# Translation elongation factor-like protein: edits to a VH/VL binder

Target, translation elongation factor-like protein (possibly one domain of it): MANKKIGTITHFFDRISVGIIKLDGKLKVGDKVRIQGGTTNFEQEISEIQFEHESIPEGKKSQEVGVKVIERVREGDIVYIL

Starting binder, an antibody Fv with VH and VL: VH: EVQLVESGGGLIQPGGSLRLSCAASGFTFSSYEMSWVRQAPGKGLEWVSVITAAGRILYADSVKGRFTISRDNSKNTLYLQMSSLRAEDTAVYYCARENFNILLYWGQGTMVTVSS VL: DIQMTQSPFTLSASVGDRVTITCRASQSISKYLNWYQQKPGKAPKLLIYAASKLESGVPSRFSGSESGTDFTLTISSLQPEDFATYYCQQSYDSYLTFGQGTKVEIK

Folding the sequences together gives this model.
């Protein structure tokens, strides 16, 4: 099953477990995603999206958004919407 | 309106202990990373410690083993327990609320003086 | 730890001057560099985050830029209320570090 790529990880804030996603498409609170790369492969539900210091219900193409991640992510990991 | 108010500063002898408090209001305290940042008189800013919303704790090397950060979410209060105090710990201590490692809101600071 | 080297330590300027303050990181920190303003007896105030993004309510005469590990805060036309000490801070690493500060004084 081919999942749609909706973004790429551009940074990981280790101490707060936040991945920054440069979005290629929409991401909504409640969406399920797969985050996948060389050392990364896991799925999670998105519980909060932050943009420019504020929680938002939906991130859009071209935005860089912060999300809590359940495992470490690395720059270049791909985010797929499930 | 976000407000952070530090208290508990004072004069203490080297080797002594002191507990700082930071009373928070105007936001959901339990949801945010909280830090202490200090500034020696006439000097620059030095990050001291953070406690995250999930309870993870980090310390600057200069205070590790001597300072303990904690929070009481039921009282909207951040604490810094300082022990084995040294003259170089003399500073204004600021409480700050972080957003993604950015120190977005700051209290007014409380002065700690460690002197014989 | 990531060291932030800030220059100059002190800068004398007149109202209306263009002021430039620089900060160099000891390694790549991407765009995760913030600028703060601190007036005597007050806590620091965030001016710029992510190297170049202006915090809400900050006047547009403030701007930030980056080139590699070099970061610049520019005040295009200095105002009386801009005489203060400015700090850079990297937010890339789990252990936050500040530059030493730049005091902007009346000439």
């Amino acid at each position: 099953m081919a999942n749609k790529k909706i973004g790429t990880i551009t940074h990981f804030f280790d101490r707060i477990s936040v991945g920054i996603i440069k979005l290629d498409g929409k991401l909504k609170v409640g969406d399920k995603v797969r985050i996948q790369g060389g050392t990364t492969n896991f799925e999670q539900e998105i519980s909060e999206i932050q943009f420019e210091h504020e929680s938002i219900p939906e991130g859009k193409k071209s935005q860089e958004v912060g999300v809590k991640v359940i495992e470490r992510v690395r720059e270049g990991d791909i985010v797929y919407i499930l | 309106e976000v407000q952070l108010v530090e208290s508990g500063g004072g004069l203490i002898q080297p080797g002594g202990s002191l507990r700082l408090s930071c009373a928070a209001s105007g936001f959901t305290f339990s949801s945010y990373e909280m830090s202490w940042v200090r500034q020696a008189p006439g000097k620059g800013l030095e990050w001291v410690s953070v406690i995250t919303a999930a309870g993870r704790i980090l310390y600057a090397d200069s205070v590790k083993g001597r300072f303990t950060i904690s929070r009481d979410n039921s009282k909207n209060t951040l604490y810094l327990q300082m022990s084995s105090l040294r003259a170089e710990d003399t500073a204004v201590y600021y409480c700050a609320r972080e957003n993604f490692n950015i120190l977005l809101y700051w209290g007014q600071g409380t002065m700690v003086t460690v002197s014989s | 730890d990531i060291q932030m080297t800030q220059s100059p330590f002190t800068l004398s300027a007149s109202v209306g001057d263009r002021v430039t303050i620089t900060c160099r990181a000891s390694q790549s920190i991407s765009k995760y560099l913030n600028w703060y303003q601190q007036k005597p007896g007050k806590a620091p105030k965030l001016l710029i985050y992510a190297a170049s993004k202006l915090e809400s309510g900050v006047p547009s005469r403030f701007s930030g830029s980056e080139s590699g590990t070099d970061f610049t805060l520019t005040i295009s036309s200095l105002q009386p209320e801009d005489f203060a000490t400015y700090y850079c801070q990297q937010s890339y690493d789990s252990y936050l570090t500040f530059g030493q500060g730049t005091k902007v004084e009346i000439k």

Nothing here was measured in the lab: the structures, the contacts and every effect on binding are computational predictions. Residues are numbered sequentially along each chain as shown.

## VH E33Y

The first candidate replaced E33, in CDR-H1, with tyrosine. Versus the running best, here the starting design, the E33Y variant was probably a much weaker binder. E33 had packed against the target's I16. The model could not place Y33 with any confidence, so no replacement contact can be named. Tyrosine is bulkier than glutamate and carries no negative charge; either difference might explain the drop. E33 stayed.

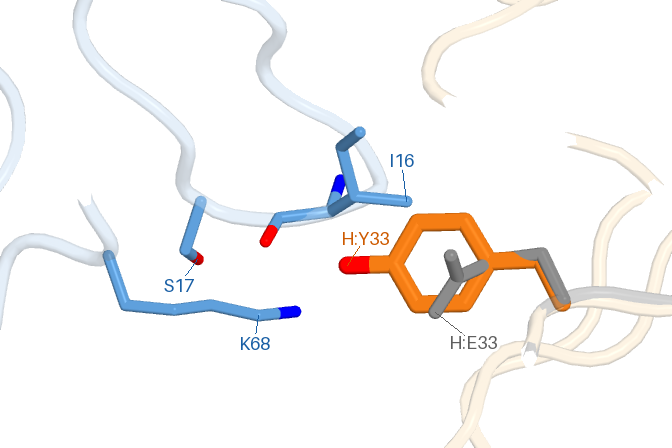
VH E33Y, laid onto the earlier design's pose, with the old side chain in gray, the new one in orange and the target's I16, S17 and K68 in blue. Only one of the repeated predictions is pictured each time, with dashes for its possible hydrogen bonds; the text counts only contacts that most of the models share.

## VH I102R/L104I

This candidate made two swaps in CDR-H3: I102 to arginine and L104 to isoleucine. With I102R/L104I introduced, the predicted affinity of the binder for the target fell. I102 had hardly met the target's H53, whereas R102 both hydrogen-bonded to it and packed against it. I104 kept the packing on H53 that L104 had supplied. Nearby, VH F100 lost its contact with the target's I20. On paper this is more contact, not less, so the contacts do not explain the result, and the two swaps cannot be separated. Neither was kept.

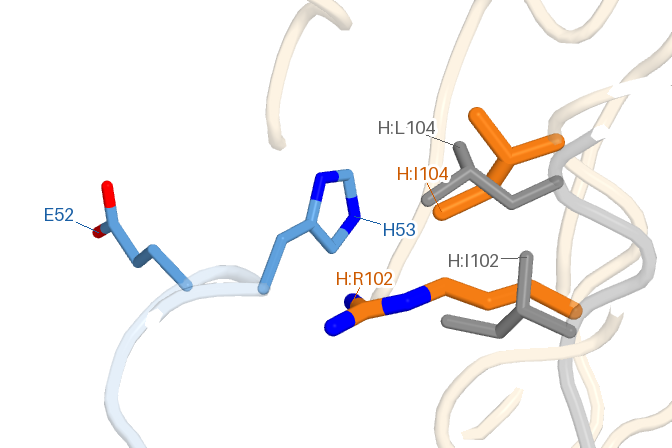
VH I102R/L104I beside the target's E52 and H53.

## VH F100L

Here F100, in CDR-H3, became leucine. Relative to the running best, F100L strengthened the predicted association with the target. F100 had spread over the target's F13, I16, V18, I20, Q50 and G66; L100 packed only on F13 and V18. The gain therefore did not come from wider contact. Leucine is still greasy but smaller, and may have fitted this hydrophobic patch with less crowding, though the contacts cannot confirm that. With a single swap, the predicted gain belongs to F100L itself, and L100 was carried forward.

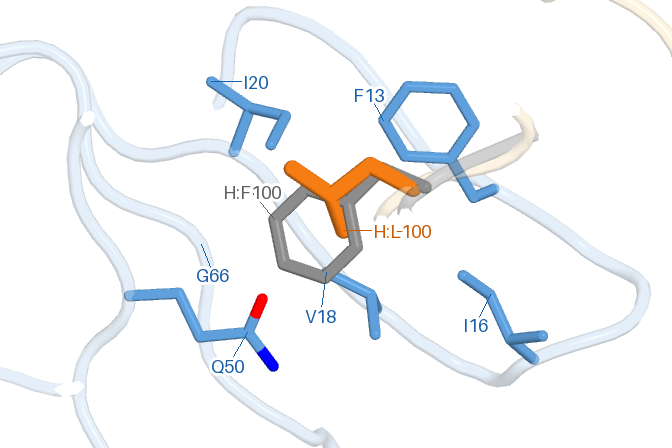
VH F100L with the target's F13, I16, V18, I20, Q50 and G66.

## VH V50E with VL S94E

Two glutamates went in together, V50E in CDR-H2 and S94E in CDR-L3. In the V50E/S94E variant, the modelled bond with the target was weaker than in the running best. Both V50 and S94 had packed on the target's R15, and both new glutamates formed salt bridges with it; E94 also made a hydrogen bond to R15 through its own backbone. VH T52 gained packing on R15, while VL L96 lost it. The likely drawback is that E94 also lay close to the target's D14, where two negative charges repel. Which swap did the harm is unresolved, and both were dropped.

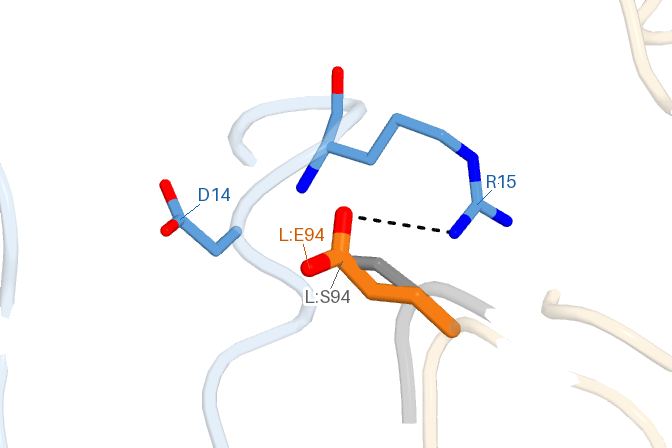
VL S94E near the target's D14 and R15.

## VH R56S with VL Y32F

This pair put serine at R56, in CDR-H2, and phenylalanine at Y32, in CDR-L1. Re: R56S/Y32F on this binder, it was predicted to bind the target more loosely. R56 had formed a salt bridge with the target's D14, hydrogen-bonded to that residue's backbone and packed on R15. S56 held no steady contact, as might be expected of a short, uncharged side chain. F32 kept the packing of Y32 on the target's H11 and F13. Elsewhere, the backbone of VL S94 gained a hydrogen bond to R15 and VL L96 lost its packing there. The visible loss was at position 56, but the swaps were tested only together. The running best was unchanged.

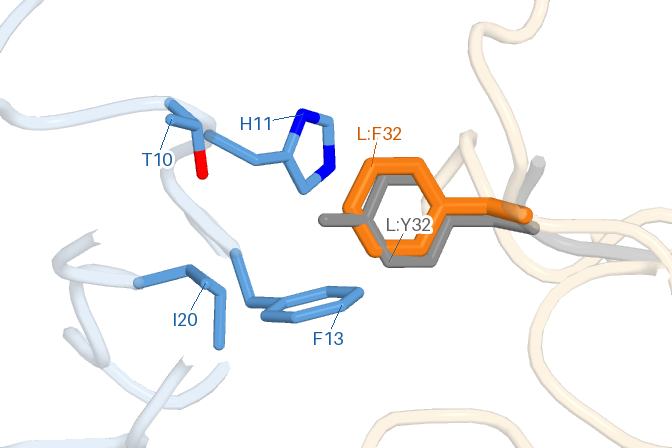
VL Y32F with the target's T10, H11, F13 and I20.

## VH R56Q with VL L96P

R56 was swapped again, this time for glutamine, alongside L96P in CDR-L3. With R56Q/L96P applied, binding to the target was presumably reduced. Q56 still packed on the target's R15 but lost both links to D14. P96 hardly reached R15, on which L96 had packed. There were gains too: VH E33 formed a salt bridge with R15, and the backbone of VL S94 hydrogen-bonded to it. Glutamine is polar but uncharged, so it could not replace the salt bridge to D14, which may be part of the cost. The pair was set aside, with no way to divide the blame.

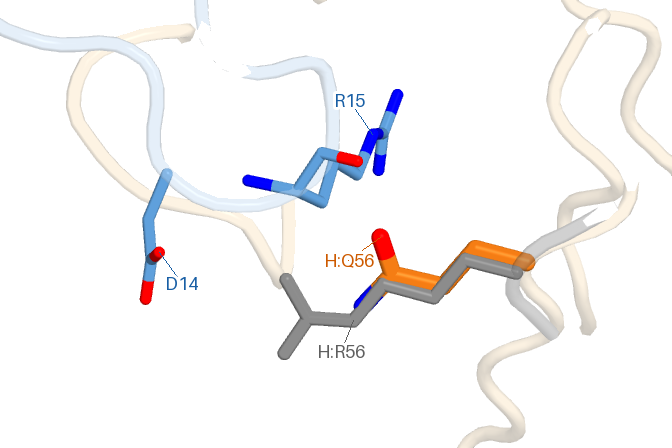
VH R56Q with the target's D14 and R15.

## VH R56Q/E98R

Glutamine at position 56 returned, now paired with E98R in CDR-H3. Versus the running best, the R56Q/E98R variant was probably a far weaker binder. E98 had held the target's R15 in a salt bridge, and R56 had its links to D14 and R15. Neither new side chain could be placed confidently. Turning a negative partner of R15 into a positive one would be expected to swap attraction for repulsion, a plausible reason for the large drop, although R56Q may have contributed. E98 and R56 stayed.

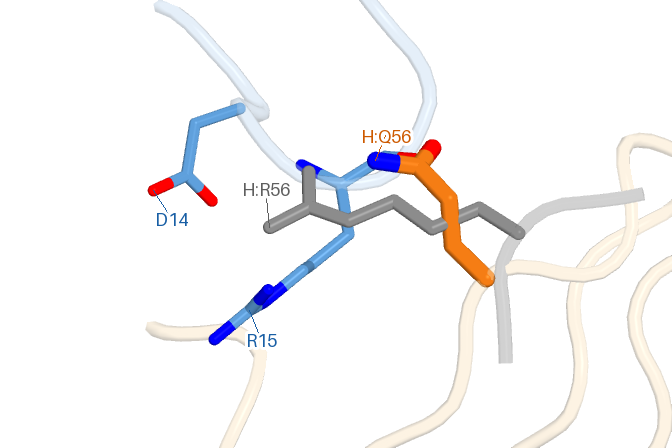
VH R56Q with the target's D14 and R15.

## VL L96Y

A single swap put tyrosine at L96, in CDR-L3. With L96Y introduced, the predicted affinity of the binder for the target fell. Y96 kept the packing on the target's R15 and added a hydrogen bond to it. In VH, the side chain of N99 hydrogen-bonded to the backbone of H53 and I102 packed on H53, but L100 lost its contact with F13. The larger tyrosine may have cost more in fit than its hydrogen bond returned. L96 remained in the running best.

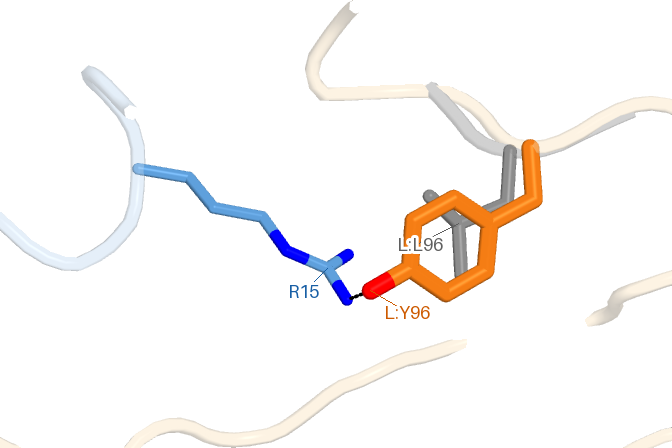
VL L96Y with the target's R15.

## VH L58A with VL S91D

This candidate shortened L58, in CDR-H2, to alanine and placed aspartate at S91, in CDR-L3. Relative to the running best, L58A/S91D greatly weakened the predicted association with the target. L58 had packed on the target's R15, which the much smaller A58 could scarcely reach. Position 91 made only slight contact with F13 before and after. VH E33 gained a salt bridge with K68, VH W47 packed on R15, and VH N99 hydrogen-bonded to the backbone of H53. Against that, L100 left F13, L104 left H53 and VL S94 left R15. Lost greasy packing at position 58 is a reasonable suspect, but S91D was not tested apart from it. Neither swap was kept.

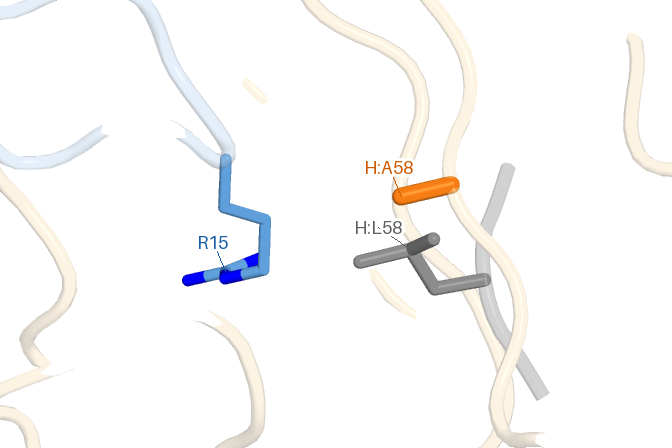
VH L58A with the target's R15.

## VL Y92F

Y92, in CDR-L3, lost its hydroxyl by becoming phenylalanine. In the Y92F variant, the predicted bond with the target was about as strong as in the running best. Both side chains packed on the target's H11, and with F92 the backbone also hydrogen-bonded to H11. The aromatic ring probably matters here more than the hydroxyl, which had made no contact of its own. With no predicted gain, Y92 was left in place.

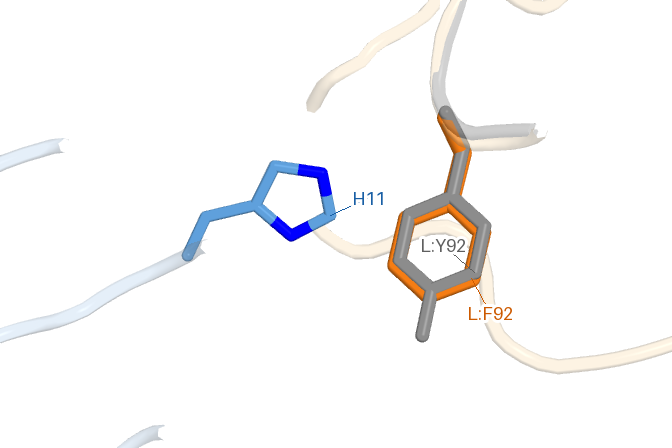
VL Y92F with the target's H11.

## VH N101R

N101, in CDR-H3, became arginine. Re: N101R on this binder, it was predicted to bind the target much more loosely. N101 had packed on the target's F13 and hydrogen-bonded to R15; R101 kept only the packing. The whole pose shifted. VH E33 lost I16, V50 lost R15 and R56 lost the backbone of D14, while R56 picked up S17, R97 the backbone of H53 and N99 packing on H53. A positive side chain so near R15 would be expected to repel it, which fits both the shift and the drop. N101 was retained.

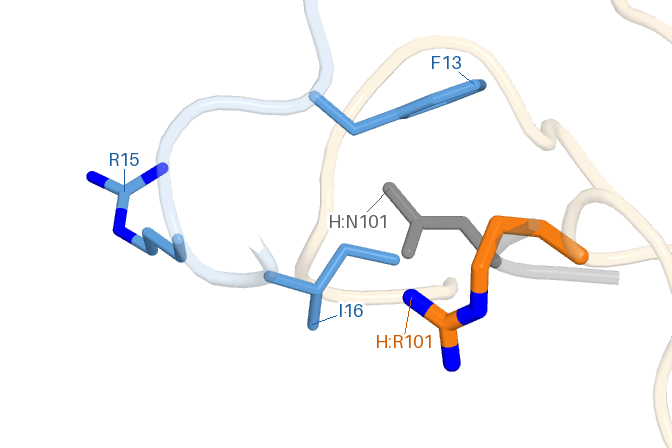
VH N101R with the target's F13, R15 and I16.

## VH R56K/N101Y

This candidate combined lysine at R56 with tyrosine at N101. With R56K/N101Y applied, binding to the target was presumably enhanced. K56 still packed on the target's R15 but gave up both links to D14. Y101 packed on F13, R15 and I16, and its side chain hydrogen-bonded to the backbone of D14 and R15. VH T52 also packed on R15. In VL, S94 exchanged side-chain packing on R15 for a backbone hydrogen bond, and L96 lost its packing there. Tyrosine's large ring and polar hydroxyl suit this mix of packing and hydrogen bonding, but the gain belongs to the pair. Both swaps were carried forward.

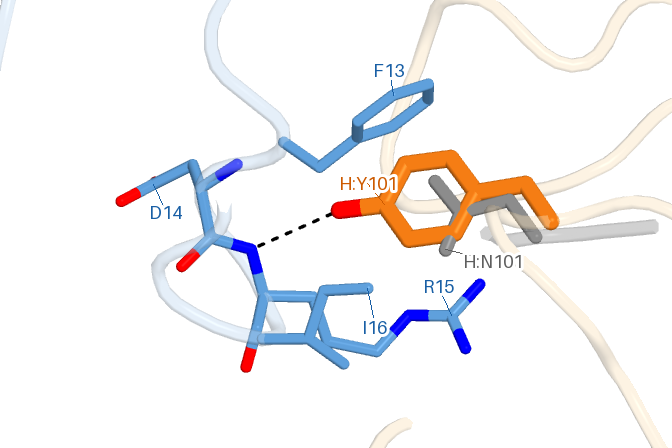
VH N101Y with the target's F13, D14, R15 and I16.

## VH N99L with VL Y92H

Leucine replaced N99, in CDR-H3, and histidine replaced Y92. Versus the running best, the N99L/Y92H variant was probably a far weaker binder. The side chain of N99 had hydrogen-bonded to the target's Q50 and to the backbone of H53; L99 only packed on H53. H92 still packed on H11. VH T52 lost I16 and L104 lost H53. Leucine's side chain cannot form hydrogen bonds, a likely part of the loss, though Y92H may share it. The running best did not change.

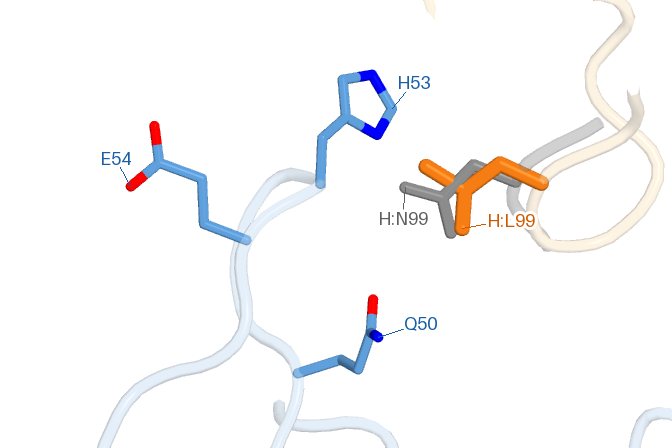
VH N99L with the target's Q50, H53 and E54.

## VL Y49L

Y49, a framework residue, was swapped for leucine. With Y49L introduced, the predicted affinity of the binder for the target fell. Y49 had packed on the target's H53, but L49 scarcely met it. VL E55 lost its hydrogen bond to H53, and VH T52 its packing on I16. Leucine is smaller and has no aromatic ring to lay against the histidine, which probably accounts for the weaker contact. Y49 was kept.

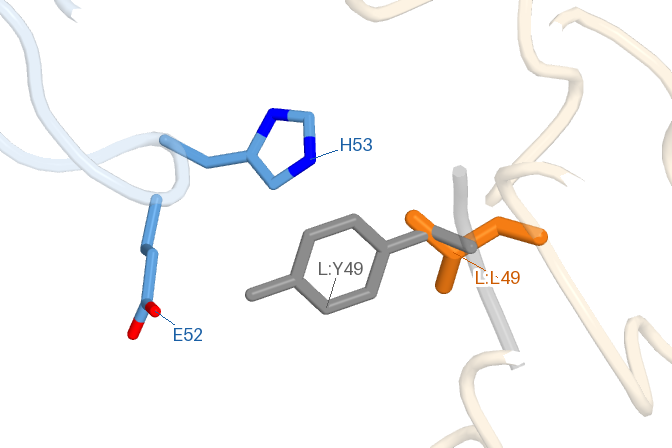
VL Y49L with the target's E52 and H53.

## VH A54E with VL L96E

Two glutamates were added, A54E in CDR-H2 and L96E in CDR-L3. Relative to the running best, A54E/L96E strengthened the predicted association with the target. A54 had no steady contact, while E54 formed a salt bridge with the target's K68. L96 had only grazed R15, while E96 formed a salt bridge with it. VH E33 also formed a salt bridge with R15 and VL S94 packed on it, at the cost of T52's packing on I16. Negative side chains meeting positive ones is the simplest explanation, though the pair cannot be split. Both were carried forward.

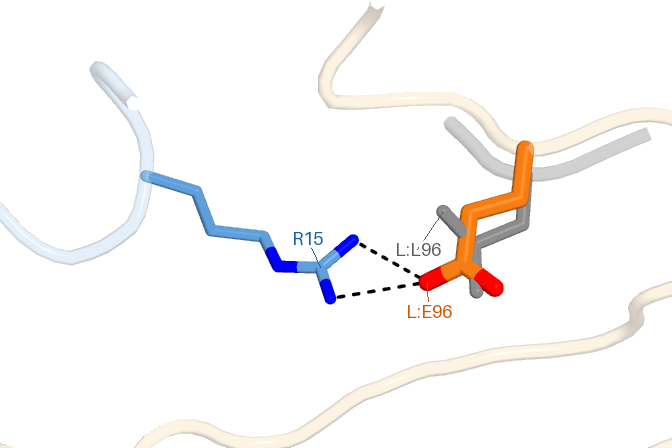
VL L96E with the target's R15.

## VH L100H/L104V

Both swaps fell in CDR-H3: L100 to histidine and L104 to valine. In the L100H/L104V variant, the predicted bond with the target was weaker than in the running best. H100 packed on the target's F13 and V18, just as L100 had. V104 barely met H53, on which L104 had packed. Valine is shorter, which may explain that lost contact, but histidine's greater polarity against a greasy patch could also have counted. L100 and L104 stayed.

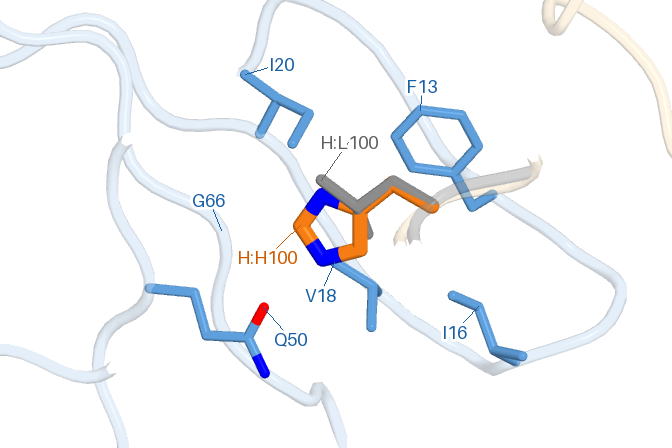
VH L100H with the target's F13, I16, V18, I20, Q50 and G66.

## Overall best

The strongest predicted binder was the A54E/L96E candidate, modelled as far better than the starting design. It carries VH A54E, R56K, F100L and N101Y, and VL L96E.

Best design, VH and VL: VH: EVQLVESGGGLIQPGGSLRLSCAASGFTFSSYEMSWVRQAPGKGLEWVSVITAEGKILYADSVKGRFTISRDNSKNTLYLQMSSLRAEDTAVYYCARENLYILLYWGQGTMVTVSS VL: DIQMTQSPFTLSASVGDRVTITCRASQSISKYLNWYQQKPGKAPKLLIYAASKLESGVPSRFSGSESGTDFTLTISSLQPEDFATYYCQQSYDSYETFGQGTKVEIK

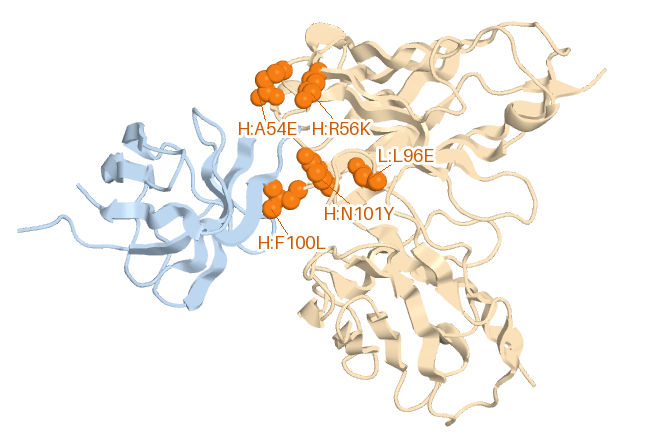
The whole final complex, with the target in pale blue, the binder in pale orange and the side chains that differ from the start as orange spheres.

## What this target wants from a binder

The predictions favor a binder built around the target's R15. In the best design, VH E33, VH E98 and VL E96 form salt bridges with it, while VH V50, T52, L58 and Y101 pack on it. Negative charge helps only in the right place: V50E/S94E was predicted to be weaker despite new salt bridges, perhaps because E94 sat near D14. Added positive charge beside R15 looks risky. N101R alone was predicted to be far weaker, and E98R was in a pair that fared just as badly.

At VH 100, a mid-sized greasy side chain is favored against F13 and V18. Leucine beat phenylalanine on its own, while histidine lost only in company. At VH 101, tyrosine looks best, though its gain came with R56K. VH 56 seems to prefer a long, positive side chain, since the serine and glutamine versions all fell short, but always with a partner swap. VH E54, facing K68, is promising on the same paired terms as VL E96.

Around H53, VL Y49 should keep its aromatic ring. VH L104 and N99 are also best left alone, with the caution that their replacements were tested only in pairs. VL 92 wants an aromatic ring against H11, and phenylalanine served as well as tyrosine. VH E33 should not become tyrosine, and VH L58 probably should not be cut to alanine. VL K31, in a salt bridge with the target's E64, and VL E55, hydrogen-bonded to H53, were never varied; keeping them is the cautious choice.